# Substitutions in a nanobody directed at a BolA-like protein

A histidine on a helix of the target, a BolA-like protein, lay against three residues of the starting nanobody's CDR3 loop. The same loop paired its backbone with a neighbouring target strand.

Target sequence: MSRIERIQEKLSVLKPHFQEIIDESYKHASHYDGIHSHIKIRIAAETLQGKSLIVSHRTINNLLADEFNSGLHALSIEVI

Starting nanobody: QVQLQESGGGLVQAGGSLRLSCAASGSISALILMGWYRQAPGKQRELVAHSDENGRTYYADSVKGRFTISRDNAKNTVYLQMNSLKPEDTAVYYCNAYERISSSDLTVYWGQGTQVTVSS

Backbone model:
Amino acid sequence: MSRIERIQEKLSVLKPHFQEIIDESYKHASHYDGIHSHIKIRIAAETLQGKSLIVSHRTINNLLADEFNSGLHALSIEVI
Amino acid sequence: QVQLQESGGGLVQAGGSLRLSCAASGSISALILMGWYRQAPGKQRELVAHSDENGRTYYADSVKGRFTISRDNAKNTVYLQMNSLKPEDTAVYYCNAYERISSSDLTVYWGQGTQVTVSS
């Protein structure tokens, strides 16, 4: 299962009505052999409604903790 | 793009001190929050301390009074002074930093970690 597929599965607990997961590793000097080290998430979910951007970011970071231990270097989150 | 490099970890006896450093490099526009997390084997990564761009700080209850976070915005560097170290402080310490991209978009960057081991 790819990193993007694992992230899709982990984010499903938030029941998003919109999500988009974008590999941005191409845009940066890579420390990894084209692996998804830089990911952008665009997401809309009622479970994130009313939260500050930092709180929403931390909520998602906690869901993706294993990815940061296995080569996810940077995560961008846009809450829609 | 931002890269974070931690340094200053090591082995120390209980009651000792260590100072961790984390330097951010690359194309940095604005780092609004820099901080330290730690992860002991078999445990979840936990927030230890963070500092915003205005110098406001937060500490986990377990480290208050013993650890001090400080930040040099001109160098985009955050420090963690760890005093009165205990064996339970043993963990990999990770630096992170948040960059504001827009009002609705933040990016977090993580360092690769530095090991802190406190012997009894």

Nothing here was measured; all structures and effects on binding were predicted. Each step altered the template, meaning the best design so far, and was compared with it. Substitutions were always in the nanobody, which is numbered sequentially rather than by an antibody scheme.

## 1. Valine 108 to tryptophan

Val108 in CDR3 rested against target His57 and Leu75 and formed a backbone hydrogen bond with Leu75. The predicted consequence of tryptophan was weaker binding. No reliable pose emerged, possibly because the indole was too large for the space between helix and strand.

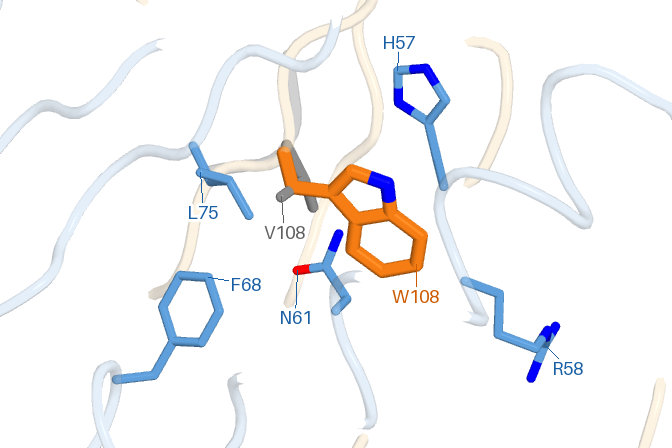
Valine 108 to tryptophan near target His57, Phe68 and Leu75, with the old side chain gray, the new one orange and target residues blue. Throughout, dashed lines are the polar contacts of just the one model drawn; the discussion ignores those that don't recur across predictions.

## 2. Serine 104 to aspartate, leucine 106 to arginine, tyrosine 109 to glycine

In CDR3, Ser104 paired with the backbone of target Val79, and Tyr109 contacted target Ala74. Leu106 packed against target Leu53, Ile54 and His57, and its backbone hydrogen-bonded to His57 and Ile77. The variant looked like a worse binder in the model and could not be placed confidently. A charge in the hydrophobic patch was a plausible cause, although no substitution was isolated.

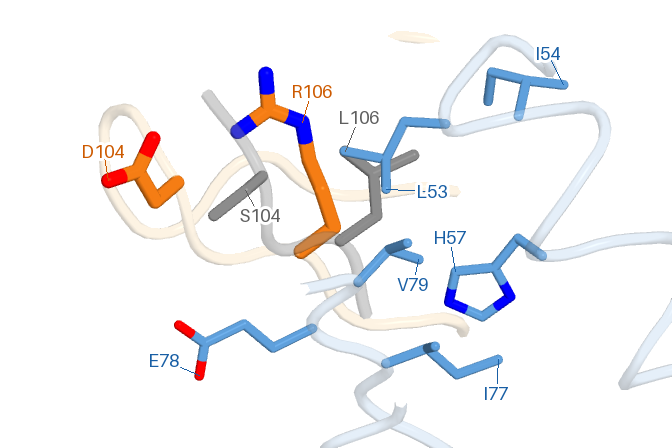
Leucine 106 to arginine and serine 104 to aspartate, laid onto the earlier pose near target Leu53, Ile54, His57 and Val79.

## 3. Threonine 107 to isoleucine

Thr107 in CDR3 lay against target Leu75 and Ser76 and hydrogen-bonded to Ser76. Predicted binding showed essentially no change, and threonine was kept. Isoleucine retained both packing contacts without the hydrogen bond, suggesting that a β-branched shape sufficed here.

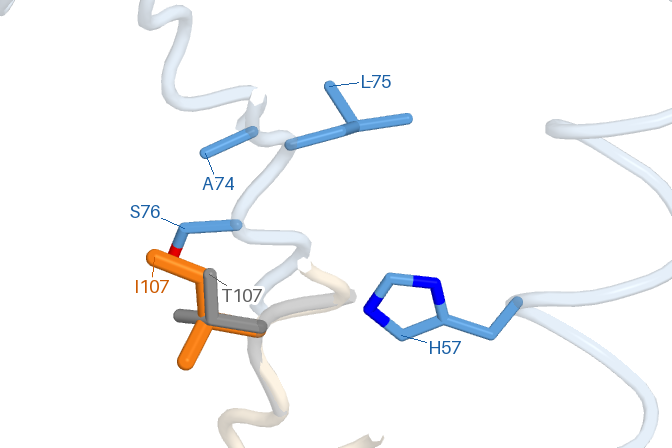
Threonine 107 to isoleucine beside target Leu75 and Ser76.

## 4. Tyrosine 98 to asparagine

Tyr98 in CDR3 covered target Ile54 and His57 and hydrogen-bonded to Asn61. The prediction for asparagine was reduced binding, with no dependable pose. The short amide probably could neither replace the ring's packing nor reach Asn61.

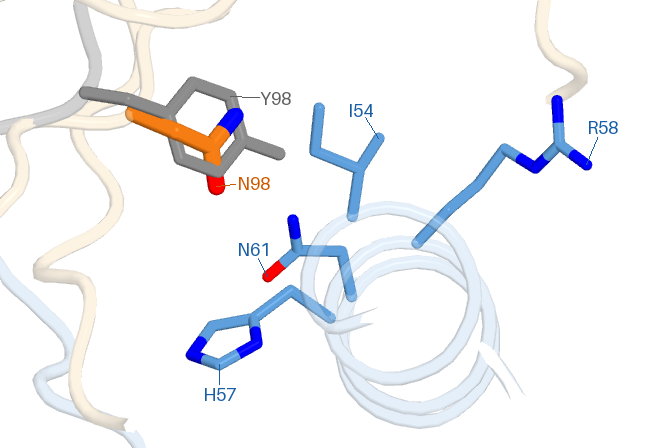
Tyrosine 98 to asparagine facing target Ile54, His57 and Asn61.

## 5. Leucine 33 to glutamate

Leu33 in CDR1 contacted target Ile54. With glutamate introduced, predicted affinity rose, and the variant became the template. Glu33 still touched Ile54 and added a salt bridge to target Arg58, the likely source of the gain.

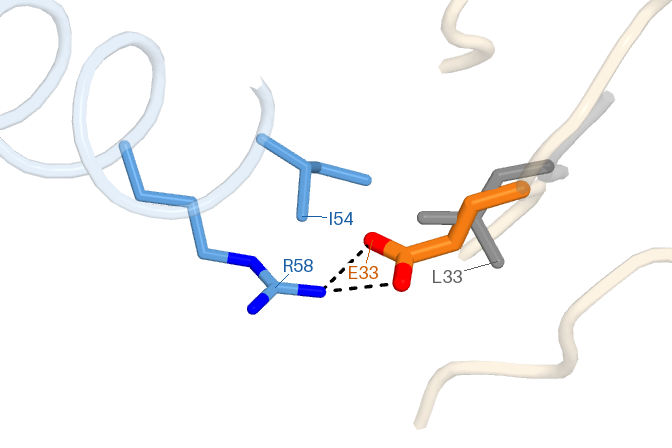
Leucine 33 to glutamate beside target Ile54 and Arg58.

## 6. Aspartate 105 to lysine, leucine 106 to valine

Asp105 in CDR3 formed a salt bridge with target Lys40, hydrogen-bonded to Ser76 and lay against the like-charged Glu78. Leu106 occupied the hydrophobic patch. The computed consequence was much weaker binding, without a trustworthy pose. Lysine may have repelled Lys40 and valine may have underfilled the patch, but the effects were not separated.

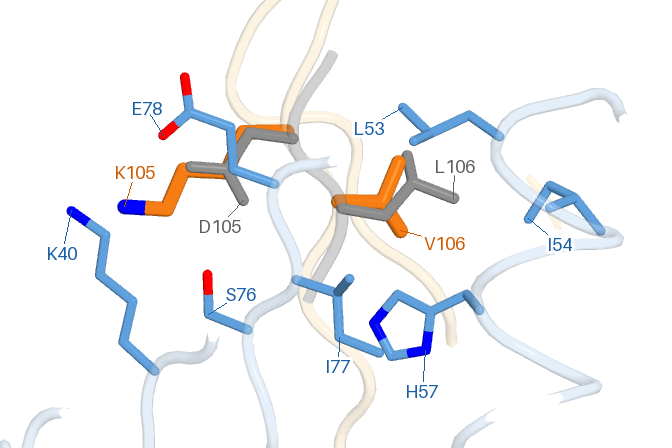
Aspartate 105 to lysine and leucine 106 to valine near target Lys40, Leu53, Ile54, His57 and Glu78.

## 7. Tyrosine 98 to tryptophan, serine 103 to leucine, leucine 106 to tyrosine

Nanobody Tyr98 and Leu106 both contacted target Ile54 and His57, while Ser103 in CDR3 only grazed target Leu53. The modelled variant looked like a far worse binder, and its position was uncertain. Enlarging three side chains around one helix may have overcrowded it.

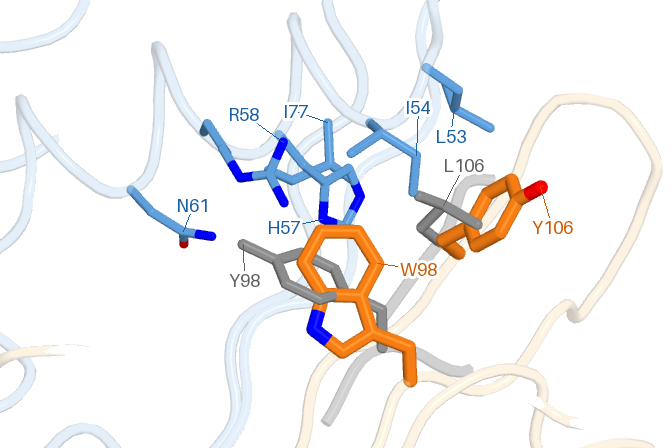
Leucine 106 to tyrosine and tyrosine 98 to tryptophan around target Leu53, Ile54, His57 and Asn61.

## 8. Leucine 106 to phenylalanine, threonine 107 to lysine

Nanobody Leu106 faced the target helix, and Thr107 contacted and hydrogen-bonded to target Ser76. The predicted change in binding was a large decrease, with no reliable pose. Since that hydrogen bond had been dispensable in step 3, the rigid ring or the long, charged lysine was a likelier cause than its loss.

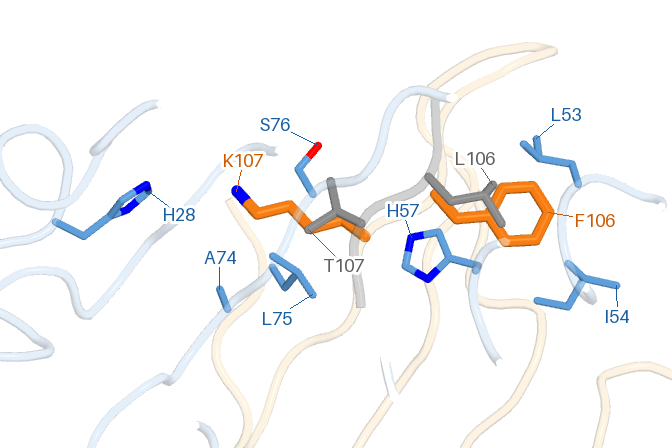
Leucine 106 to phenylalanine and threonine 107 to lysine near target Ile54, His57, Leu75 and Ser76.

## 9. Tyrosine 98 to valine

Nanobody Tyr98 spanned target Ile54, His57 and Asn61. Valine was predicted to reduce binding. It reached only Ile54, and nanobody Val108 lost a contact it had made with target Phe68 in the template. As with asparagine, a small side chain appeared unable to cover this helix face.

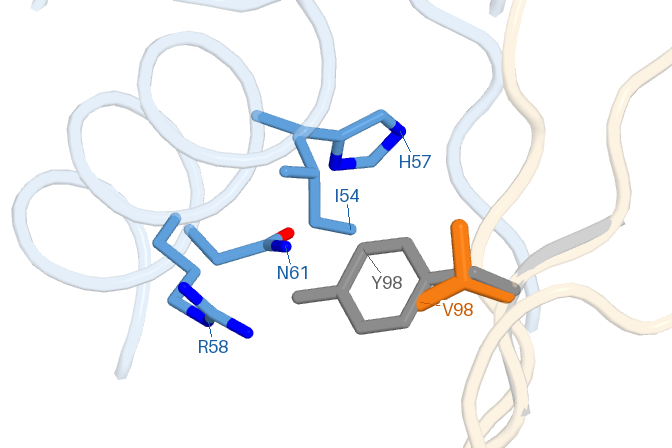
Tyrosine 98 to valine facing target Ile54, His57 and Asn61.

## 10. Arginine 100 to phenylalanine, valine 108 to leucine

Arg100 in CDR3 brushed target Leu53, and Val108 packed against target His57, Phe68 and Leu75. With both substitutions introduced, computed affinity fell. Phe100 made no stable contact. Leu108 kept the backbone bond to Leu75 but packed against His57 and Asn61. Either substitution could have been responsible.

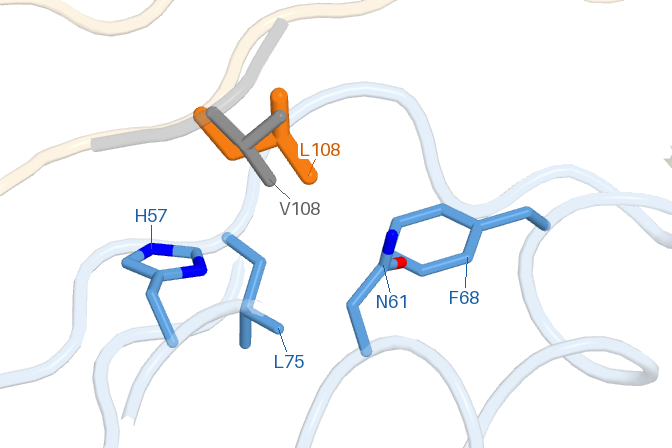
Valine 108 to leucine among target His57, Asn61, Phe68 and Leu75.

## 11. Leucine 106 to asparagine

Nanobody Leu106 nestled among target Leu53, Ile54 and His57. The predicted consequence of asparagine was much weaker binding, and no pose was convincing. Because the two side chains are similar in size, this single substitution pointed to a need for hydrophobicity.

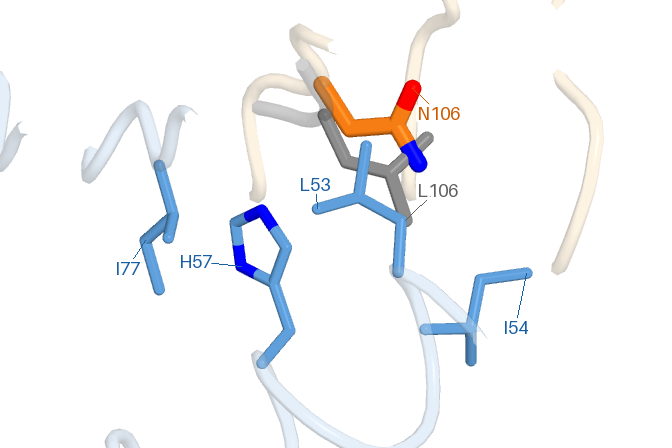
Leucine 106 to asparagine beside target Leu53, Ile54 and His57.

## 12. Aspartate 105 to proline

Nanobody Asp105 bonded to target Lys40 and Ser76 and touched Glu78. The proline variant looked like a worse binder in the model. Only the Glu78 contact survived, and nanobody Ser104 lost its backbone bond to target Val79. Proline probably distorted the strand pairing as well as removing the salt bridge.

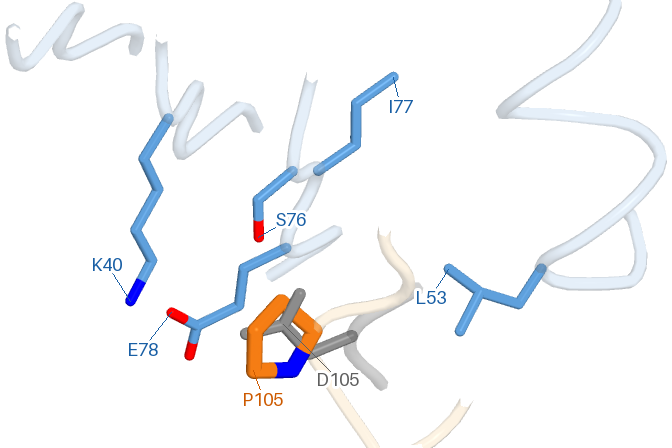
Aspartate 105 to proline near target Lys40, Ser76 and Glu78.

## 13. Isoleucine 32 to proline, leucine 106 to isoleucine

Ile32 in CDR1 lightly touched target Ile54, and Leu106 filled the adjacent patch. The computed change in binding was a decrease. Pro32 packed against Ile54 and Ile106 kept all of leucine's contacts, although nanobody Asp105 no longer packed against target Glu78. These small differences did not clearly explain the result.

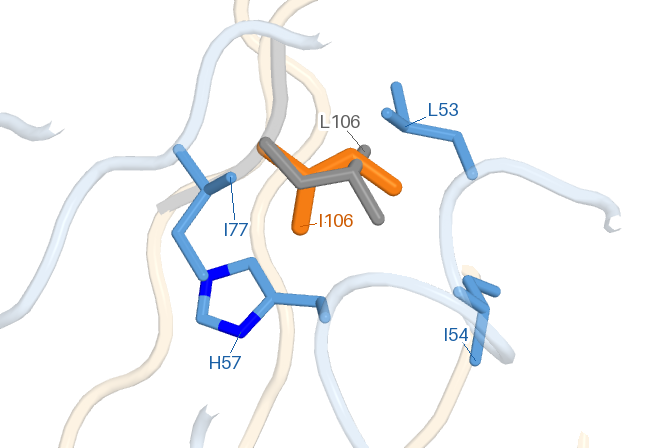
Leucine 106 to isoleucine beside target Leu53, Ile54, His57 and Ile77.

## 14. Histidine 50 to aspartate

His50 in CDR2 lay against target Arg58 and hydrogen-bonded to it. The prediction for aspartate was reduced binding. Asp50 formed a salt bridge with Arg58 but lost the packing. With nanobody Glu33 already engaging that arginine, a second carboxylate may have added too little to offset desolvation and repulsion between the acids.

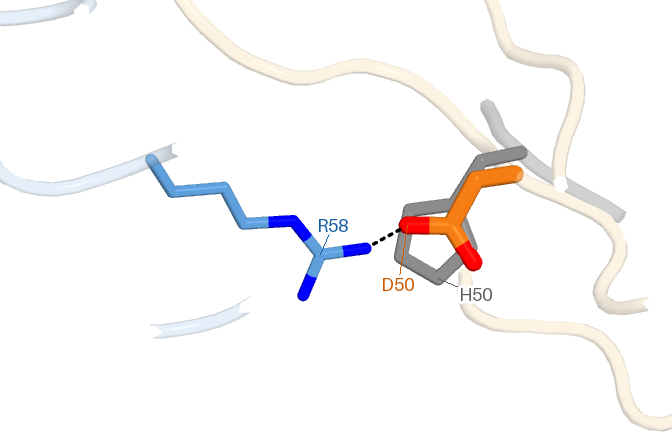
Histidine 50 to aspartate beside target Arg58.

## 15. Alanine 30 to arginine, aspartate 105 to glutamate, valine 108 to leucine

Ala30 in CDR1 had no stable target contact. Nanobody Asp105 bonded to target Lys40 and Ser76, and Val108 contacted target His57, Phe68 and Leu75. With all three substitutions introduced, predicted affinity rose sharply, and the variant became the template.

Arg30 did not engage the target. Glu105 kept the Lys40 salt bridge, lost the Ser76 bond and packed against Ile77 and Glu78. Leu108 packed against Phe68 and retained its backbone bond, while framework Gln39 lost a hydrogen bond to target Asn69. The longer acid may have fitted better, but no substitution could be credited alone, and Leu108 had also appeared in the unfavorable step 10.

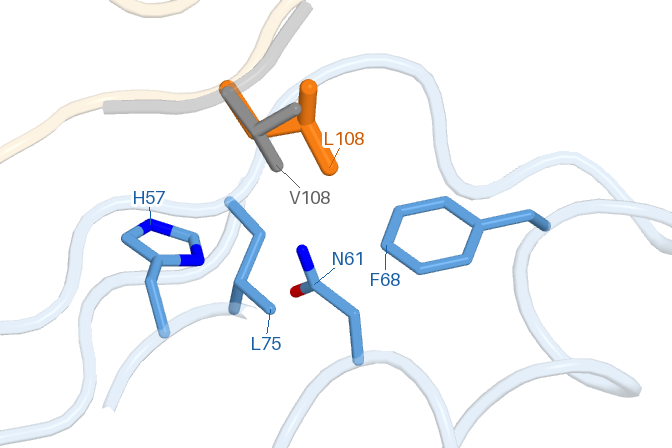
Valine 108 to leucine among target His57, Asn61, Phe68 and Leu75.

## 16. Glutamate 105 to tryptophan

Nanobody Glu105 paired with target Lys40 and rested against Ile77 and Glu78. The predicted consequence of tryptophan was much weaker binding. The ring contacted Lys40, Ser76 and Glu78, and nanobody Gln1 gained a hydrogen bond to target His28. Neither apparently made up for the lost salt bridge.

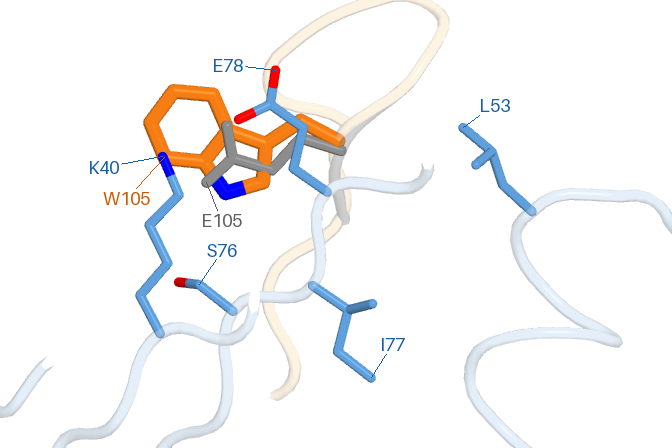
Glutamate 105 to tryptophan near target Lys40, Ser76 and Glu78.

## 17. Glutamate 99 to aspartate, arginine 100 to leucine

In CDR3, Glu99 had no persistent target contact, and Arg100 grazed target Leu53. The modelled variant looked like a better binder and became the template. The new residues were just as peripheral, while nanobody His50 lost its hydrogen bond to target Arg58 and Glu105 its contact with target Ile77. The contacts did not account for the gain.

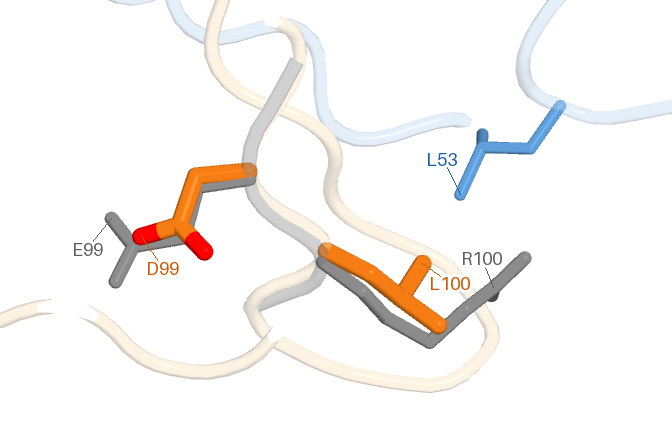
Arginine 100 to leucine and glutamate 99 to aspartate near target Leu53.

## Final design and requirements of the site

The best design carried Arg30, Glu33, Asp99, Leu100, Glu105 and Leu108. It was predicted to bind far better than the starting nanobody, with a confidently modelled interface.

Final nanobody: QVQLQESGGGLVQAGGSLRLSCAASGSISRLIEMGWYRQAPGKQRELVAHSDENGRTYYADSVKGRFTISRDNAKNTVYLQMNSLKPEDTAVYYCNAYDLISSSELTLYWGQGTQVTVSS

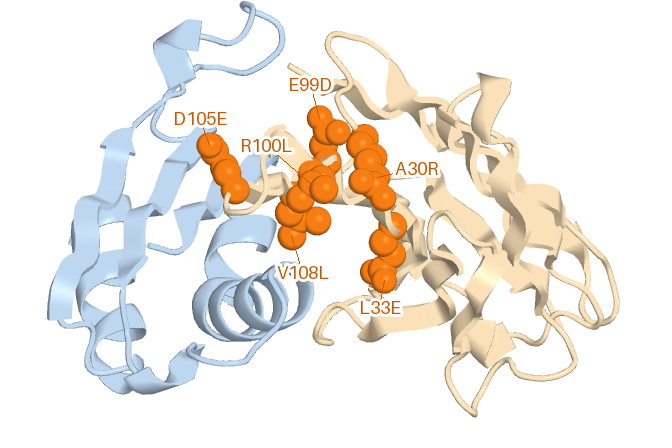
The final complex, with the target pale blue, the nanobody pale orange and side chains that differ from the start as orange spheres.

The predictions favored a CDR3 that paired with the target strand, through backbone bonds from nanobody residues 104, 106, 108 and 110 to target Val79, Ile77, Leu75 and His73. Against the helix, they favored leucine at 106 for target Leu53, Ile54 and His57, and tyrosine at 98 to reach from Ile54 to Asn61. Every variant altered at either position fared worse, although many carried other substitutions. Position 108 accommodated valine or leucine, and 107 threonine or isoleucine.

Around this core, the predictions favored glutamate at 33 for target Arg58 and an acid at 105 for target Lys40. They disfavored a polar residue at 106, small residues at 98, tryptophan at 108, loss of the acid at 105, and a second acid facing Arg58 from position 50.